Client: How does a binder grip a surface that mixes arginines and aspartates with nonpolar proline rings? That is the problem at this site on the selenocysteine-specific elongation factor from Actinomycetes.

The target sequence is: MAFRGAGGRVIAPGADGLPPKIRKAVEQVRRDLSAAPFAAPTADRLRELGLDDRALGAAERSGRLWRVGPGIVLLPDAADTAVELLGELDQPFTTSAARERLGTPRRGAPPLLDRLDKAGRTRRLPDDRREIVR

The starting minibinder is: MKNLSKKELKKEKRKLKNFIALNAVRDTTWAGLSALLGITIRLINRVSNSKDKDSKKGKKKLKKLKKIENKIDEQMDELLDIVDDLTKEIEQ

Modelled complex:
Amino acid sequence: MAFRGAGGRVIAPGADGLPPKIRKAVEQVRRDLSAAPFAAPTADRLRELGLDDRALGAAERSGRLWRVGPGIVLLPDAADTAVELLGELDQPFTTSAARERLGTPRRGAPPLLDRLDKAGRTRRLPDDRREIVR
Amino acid sequence: MKNLSKKELKKEKRKLKNFIALNAVRDTTWAGLSALLGITIRLINRVSNSKDKDSKKGKKKLKKLKKIENKIDEQMDELLDIVDDLTKEIEQ
């Protein structure tokens, strides 16, 4: 995977179109999220690092970050991690139970669950509870 | 589905109706707040990327926009609190 394009999740240095300063900022965010996968950086933190919408878009297109919602970024593998953790809950589960299990900021759970639904990883039931799709 | 009495089935149907209504309102309100947040973030980024970012006028504008951002965050938190409380009441 090391020399594959964006679909392979690894981009050669400089080939991803990220300026060196932006690449360093993205790497810092990735290190922080590796340690705490659902502790999305604050909007102020992203601005301090120079990660505006254009920079975050480029980081997402290159497979380095995942934009979950306005001002919320996680690692691209956060969806897999979330599915694993939510699978440990009684099925079906509520948004509140998911938020507690993941330890995500309160604003993080609704958009994350919406993204899991759209990716076919969770199924939203008529009463708005969700279950893991096998 | 378990064998429920007629009374128990009516109670469960009422709970489902309430959940559907609550979640529809939550979704609509959340979408509105999220759109406001996105607009506010774009405005902040526009000023932060402008030649005026370090000027007196630009700093004042950033301070105002960040205050609006915080207000929207507070409303999102309050929405989730309200929904959590109503969910508990519906489950009773």

Consultant: Its two helices have to accommodate both signs of charge while covering the hydrocarbon in between. All structures and outcomes here are computed predictions, with no binding measurements behind them.

Client: Does changing the binder by L37W and K66N cost us any binding?

Consultant: Yes, a great deal of predicted binding is lost. Binder L37, in the first helix, rests on target P70, and binder K66, in the second, sits near the like-charged target R47. The mutant has no reliable pose. Tryptophan may be too bulky, but the two changes cannot be separated.

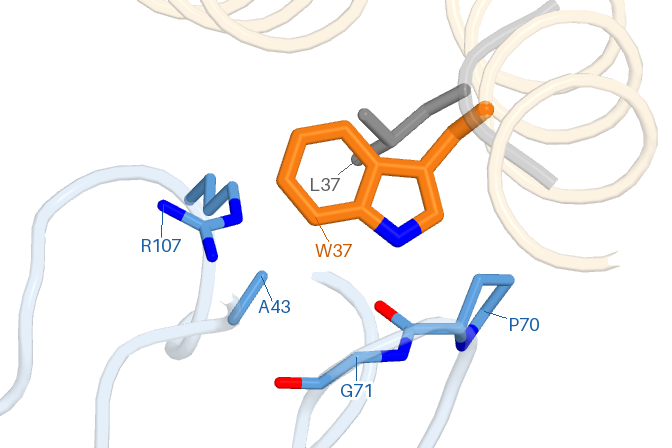
L37W is shown near target A43, P70, G71 and R107, with the old side chain gray, the new one orange and target residues blue. Throughout, dashed lines are the polar contacts of just the one model drawn; the text follows the consensus of the predictions, so the two can differ.

Client: Does the N49Q mutant enhance binding?

Consultant: No, predicted binding is essentially unaltered. Both amides hydrogen-bond to target D52 from the first helix. The longer glutamine also packs against it, without evident benefit, so N49 stays.

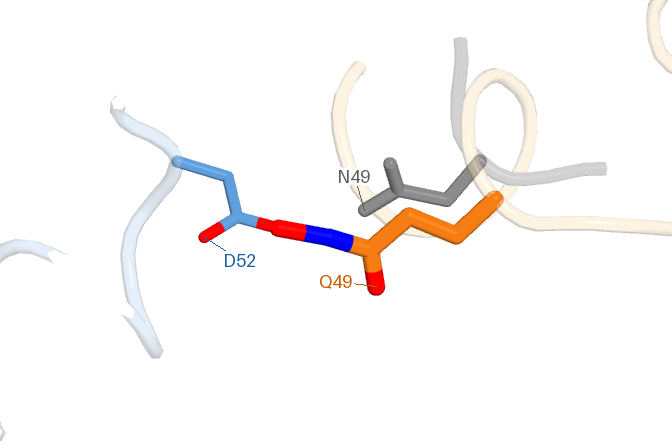
N49Q is shown beside target D52.

Client: What does E69L do to the strength of the complex?

Consultant: It greatly weakens the modelled complex. Binder E69, in the second helix, forms a salt bridge with target R47, and with leucine no dependable pose emerges. That bridge probably outweighs any repulsion from nearby target D44.

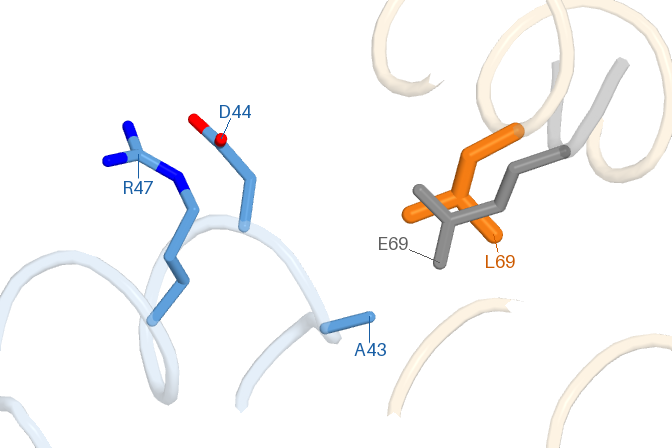
E69L is shown with target A43, D44 and R47.

Client: How does N23Q affect the thermodynamic favourability of binding?

Consultant: It is predicted to be about the same. Binder N23, in the first helix, lies against target D128. Glutamine instead meets target R124 and hydrogen-bonds to the backbone of target L125 and P126. Elsewhere, binder D84 gains a hydrogen bond to target S96, but binder L37 leaves target P70 and binder R26 nears target R130. The gains and losses may cancel.

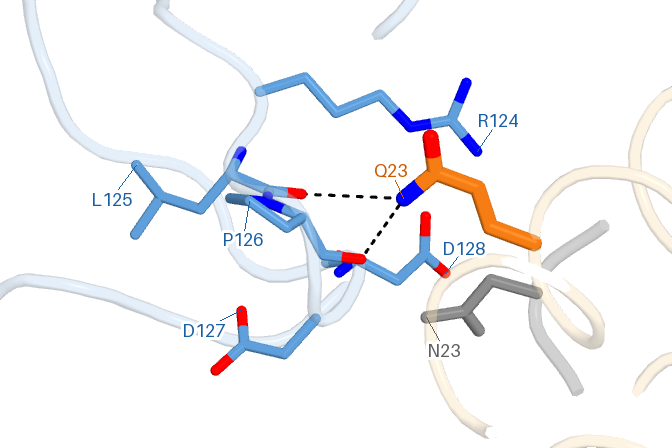
N23Q is shown with target R124 through D128.

Client: Up, down or flat: how does N23D affect binding?

Consultant: Flat, by prediction. Aspartate hydrogen-bonds to the backbone of target D127 but puts a negative charge beside target D128, plausibly an even trade. The starting sequence remains the best design so far.

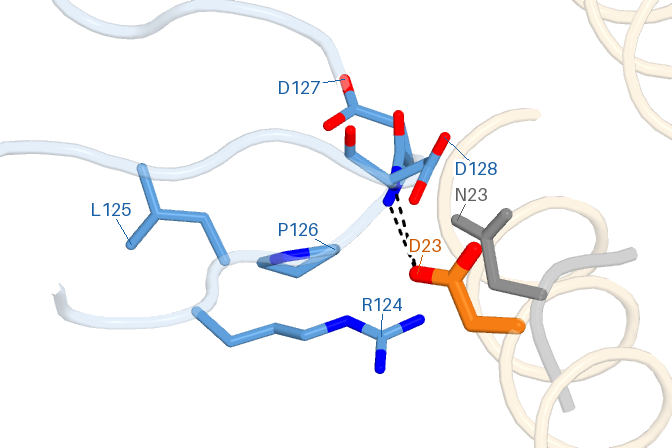
N23D is shown with target R124 through D128.

Client: Do F19H and D73F together leave the target bound more firmly?

Consultant: Yes, more firmly in the prediction, and both are carried forward. In the first helix, histidine keeps phenylalanine's contact with target D127 and adds target P126. In the second, F73 packs against target R107 where aspartate made a salt bridge. Binder N23 also gains contact with target R124. Neither change can take the credit alone.

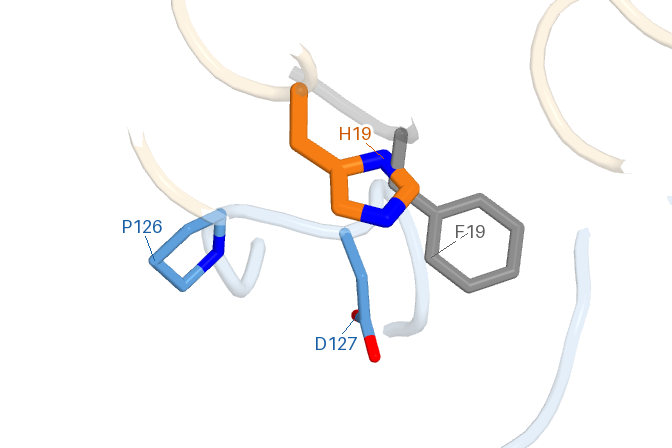
F19H is shown beside target P126 and D127.

Client: Does N45D cost us anything?

Consultant: No, it gains predicted binding and joins the best design so far. This first-helix position still lies against target D52, and aspartate adds a hydrogen bond to the backbone of target D53. A carboxylate is a strong acceptor, which may compensate for its acidic neighbours.

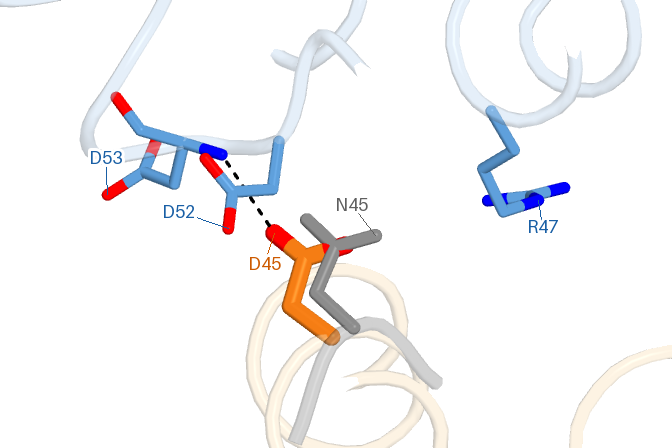
N45D is shown with target R47, D52 and D53.

Client: Does R26F enhance binding?

Consultant: Yes, it enhances computed binding, and it is kept. In the preceding design, binder R26 in the first helix sits near the positive target R124. Phenylalanine settles on target P110 instead, although binder H19 loses touch with target P126. Less repulsion and new nonpolar packing could both contribute.

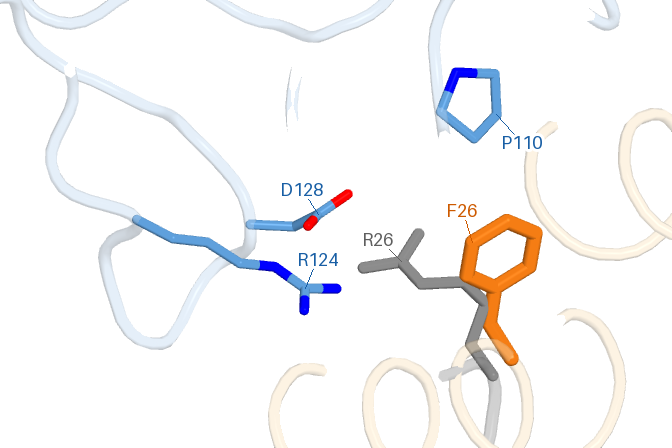
R26F is shown with target P110, R124 and D128.

Client: What does W30M do to the strength of the complex?

Consultant: It is predicted to weaken it sharply. Binder W30, in the first helix, spans target R107 and P110. Methionine finds no lasting contact, and binder M76 also comes away from target R107. A flexible chain apparently cannot replace the broad indole ring.

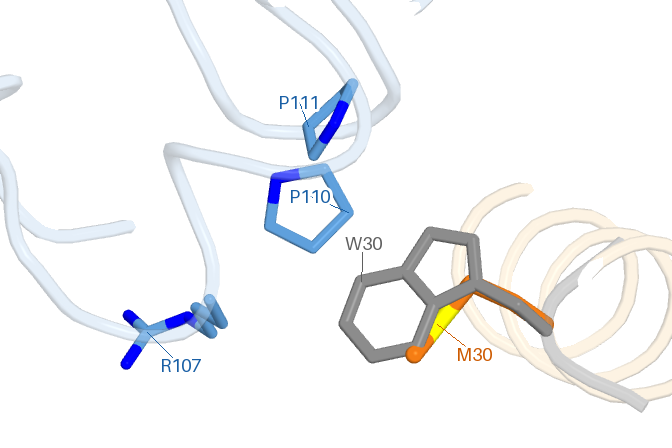
W30M is shown with target R107, P110 and P111.

Client: How is the favourability of binding affected by W30I?

Consultant: It goes far down in the prediction. Isoleucine also fails to hold tryptophan's contacts, and target R107 loses both its packing with binder M76 and its salt bridge with binder D77. Hydrophobicity alone seems insufficient, so W30 stays.

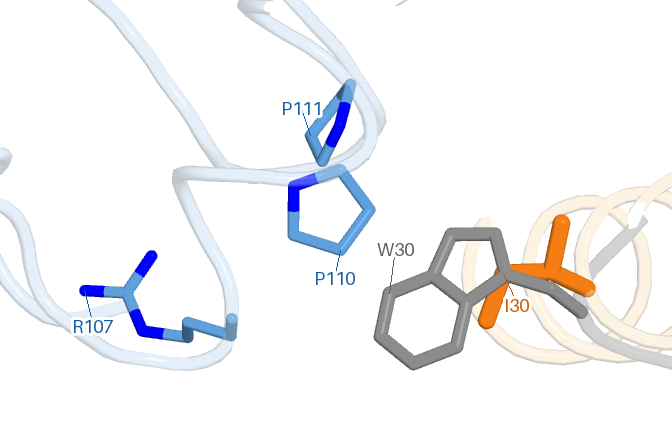
W30I is shown with target R107, P110 and P111.

Client: Up, down or flat for L37R with L80I?

Consultant: Far down, as modelled. Arginine at binder position 37 gives up target P70 and finds no steady partner. Binder L80, in the second helix, packs against target R106 and makes a backbone hydrogen bond to it. Isoleucine touches target R106 and R107 but lacks that bond. The whole pose shifts, and either change could be responsible.

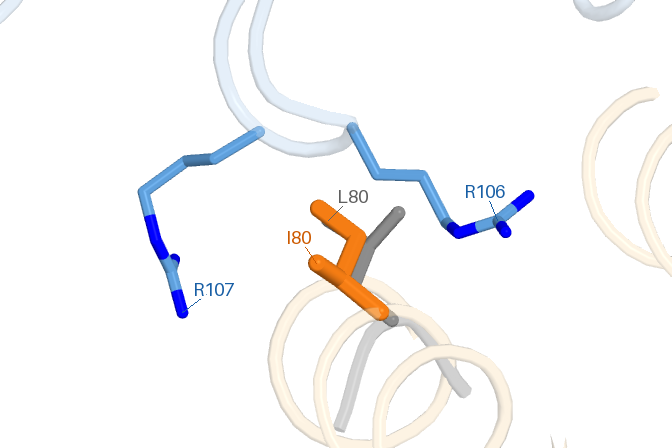
L80I is shown near target R106 and R107, with the old binder laid onto the new pose.

Client: Does F73Q hold the target more firmly than the best design so far?

Consultant: No, about as firmly, by prediction. Glutamine lies against target R107 as phenylalanine does, and binder D77 gains packing there too. F73 stays, though an aromatic ring seems unnecessary here.

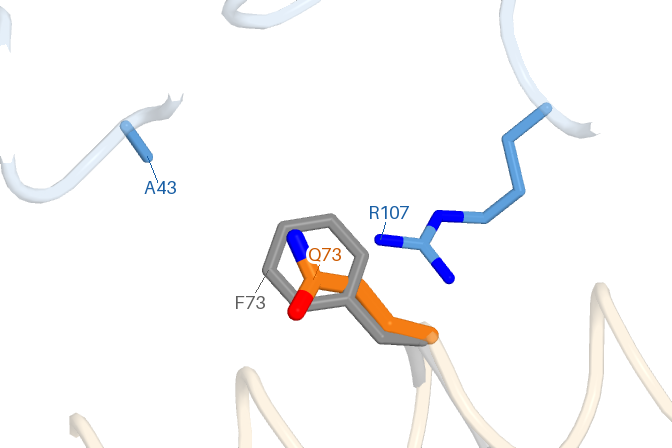
F73Q is shown with target A43 and R107.

Client: Does L16P cost us any binding?

Consultant: No, predicted binding holds. Binder L16 touches target P126, whereas proline makes no persistent contact and usually strains a helix. The contacts do not explain this tolerance in the first helix. With nothing gained, L16 stays.

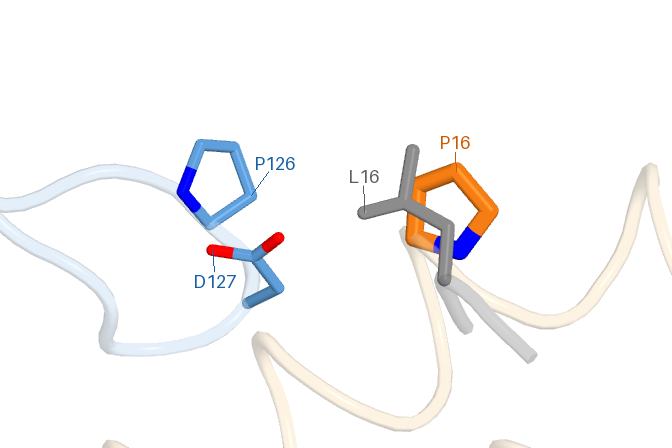
L16P is shown beside target P126 and D127.

Client: Does the L80R mutant enhance binding?

Consultant: No, it greatly reduces predicted binding. Arginine forms a salt bridge with target D128 but abandons leucine's contacts with target R106. Binder D84 also loses its bridge to that arginine, and binder M76 leaves target R107. One new ion pair seems a poor exchange for that network.

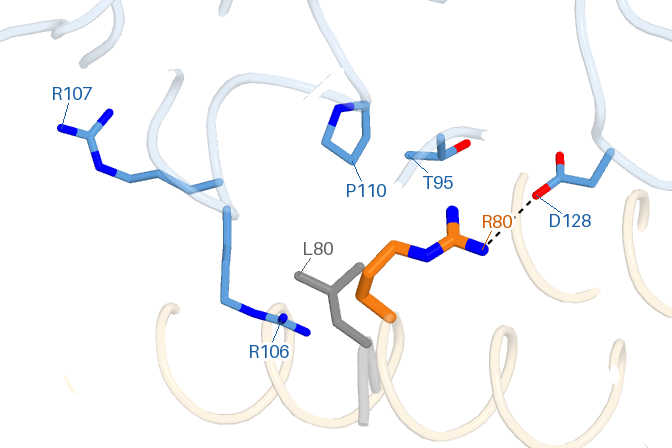
L80R is shown with target T95, R106, R107, P110 and D128.

Client: What do R42H and D81W do to the strength of the complex?

Consultant: They weaken it in the prediction. Binder R42, in the first helix, only grazes target D53, and histidine has no stable contact. In the second helix, tryptophan replaces binder D81's salt bridge to target R106 with packing. The lost bridge is a plausible cause, though neither change is tested alone.

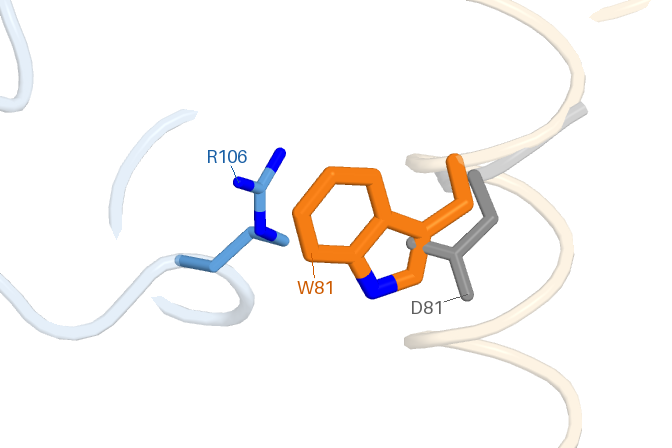
D81W is shown beside target R106.

Client: How does D84E affect the favourability of binding?

Consultant: It is essentially unaffected, as computed. Either acid reaches target R106 from the second helix and forms a salt bridge, so the extra length seems immaterial. D84 stays.

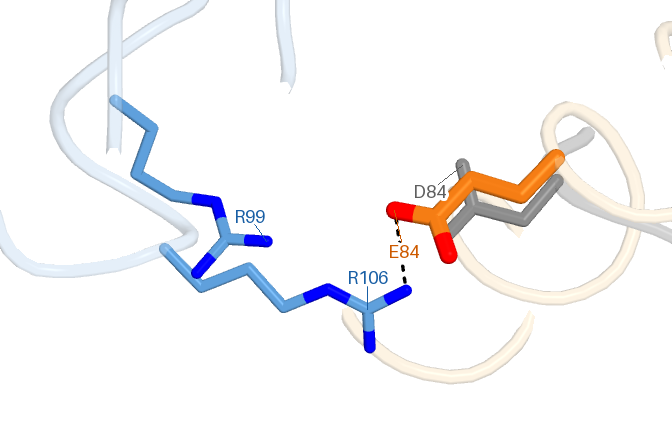
D84E is shown with target R99 and R106.

Client: Up, down or flat for F73W with D84E?

Consultant: Predicted binding is flat, and neither change is kept. Tryptophan still rests on target R107, and glutamate still pairs with target R106. Binder D77 gains a bridge to target R106, but binder W30 and M76 leave target R107, binder I41 leaves target P70, and binder K66 approaches target R47. These shifts may offset one another.

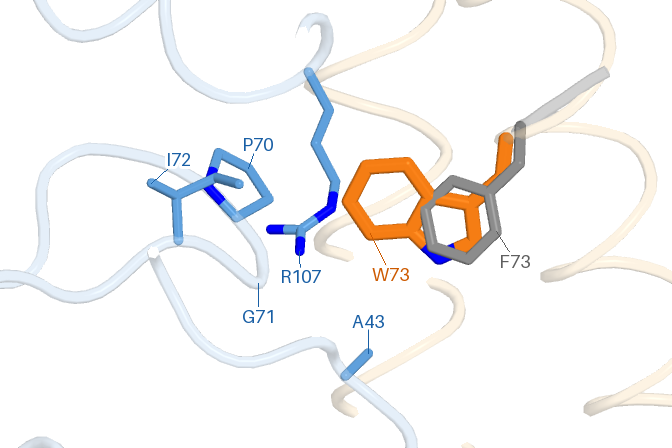
F73W is shown with target A43, P70, G71, I72 and R107.

Client: Which design is best overall?

Consultant: The one carrying F19H, R26F, N45D and D73F. It is predicted to bind far better than the start, with a confidently modelled interface.

Its sequence is: MKNLSKKELKKEKRKLKNHIALNAVFDTTWAGLSALLGITIRLIDRVSNSKDKDSKKGKKKLKKLKKIENKIFEQMDELLDIVDDLTKEIEQ

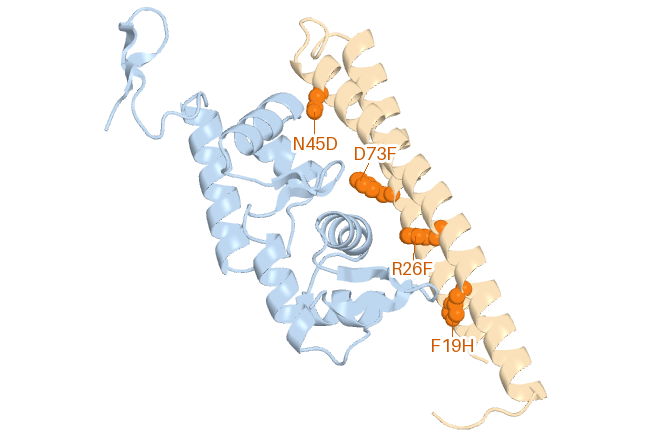
The whole final complex is shown with the target pale blue, the binder pale orange and the side chains that differ from the start as orange spheres.

Client: What does this target want from a binder?

Consultant: On the binder's first helix, the predictions favor aromatic rings at 26 and 30 over target P110, with tryptophan at 30 also covering target R107. They favor aspartate at 45 for the backbone of target D53. The best design also keeps binder L37 and I41 against target P70, and binder D27 paired with target R124.

On the second helix, they favor glutamate at 69 facing target R47, and leucine at 80 with acids at 81 and 84 around target R106. Histidine at 19 and phenylalanine at 73 are favored as a pair, though 73 accepts other neutral side chains that pack against target R107. Binder positions 16, 23, 49 and 84 tolerate the alternatives tried.

The predictions argue against shrinking binder W30, making 69 nonpolar or putting arginine at 80. Less certainly, since those changes come in pairs, they disfavor tryptophan or arginine at 37 and losing the acid at 81.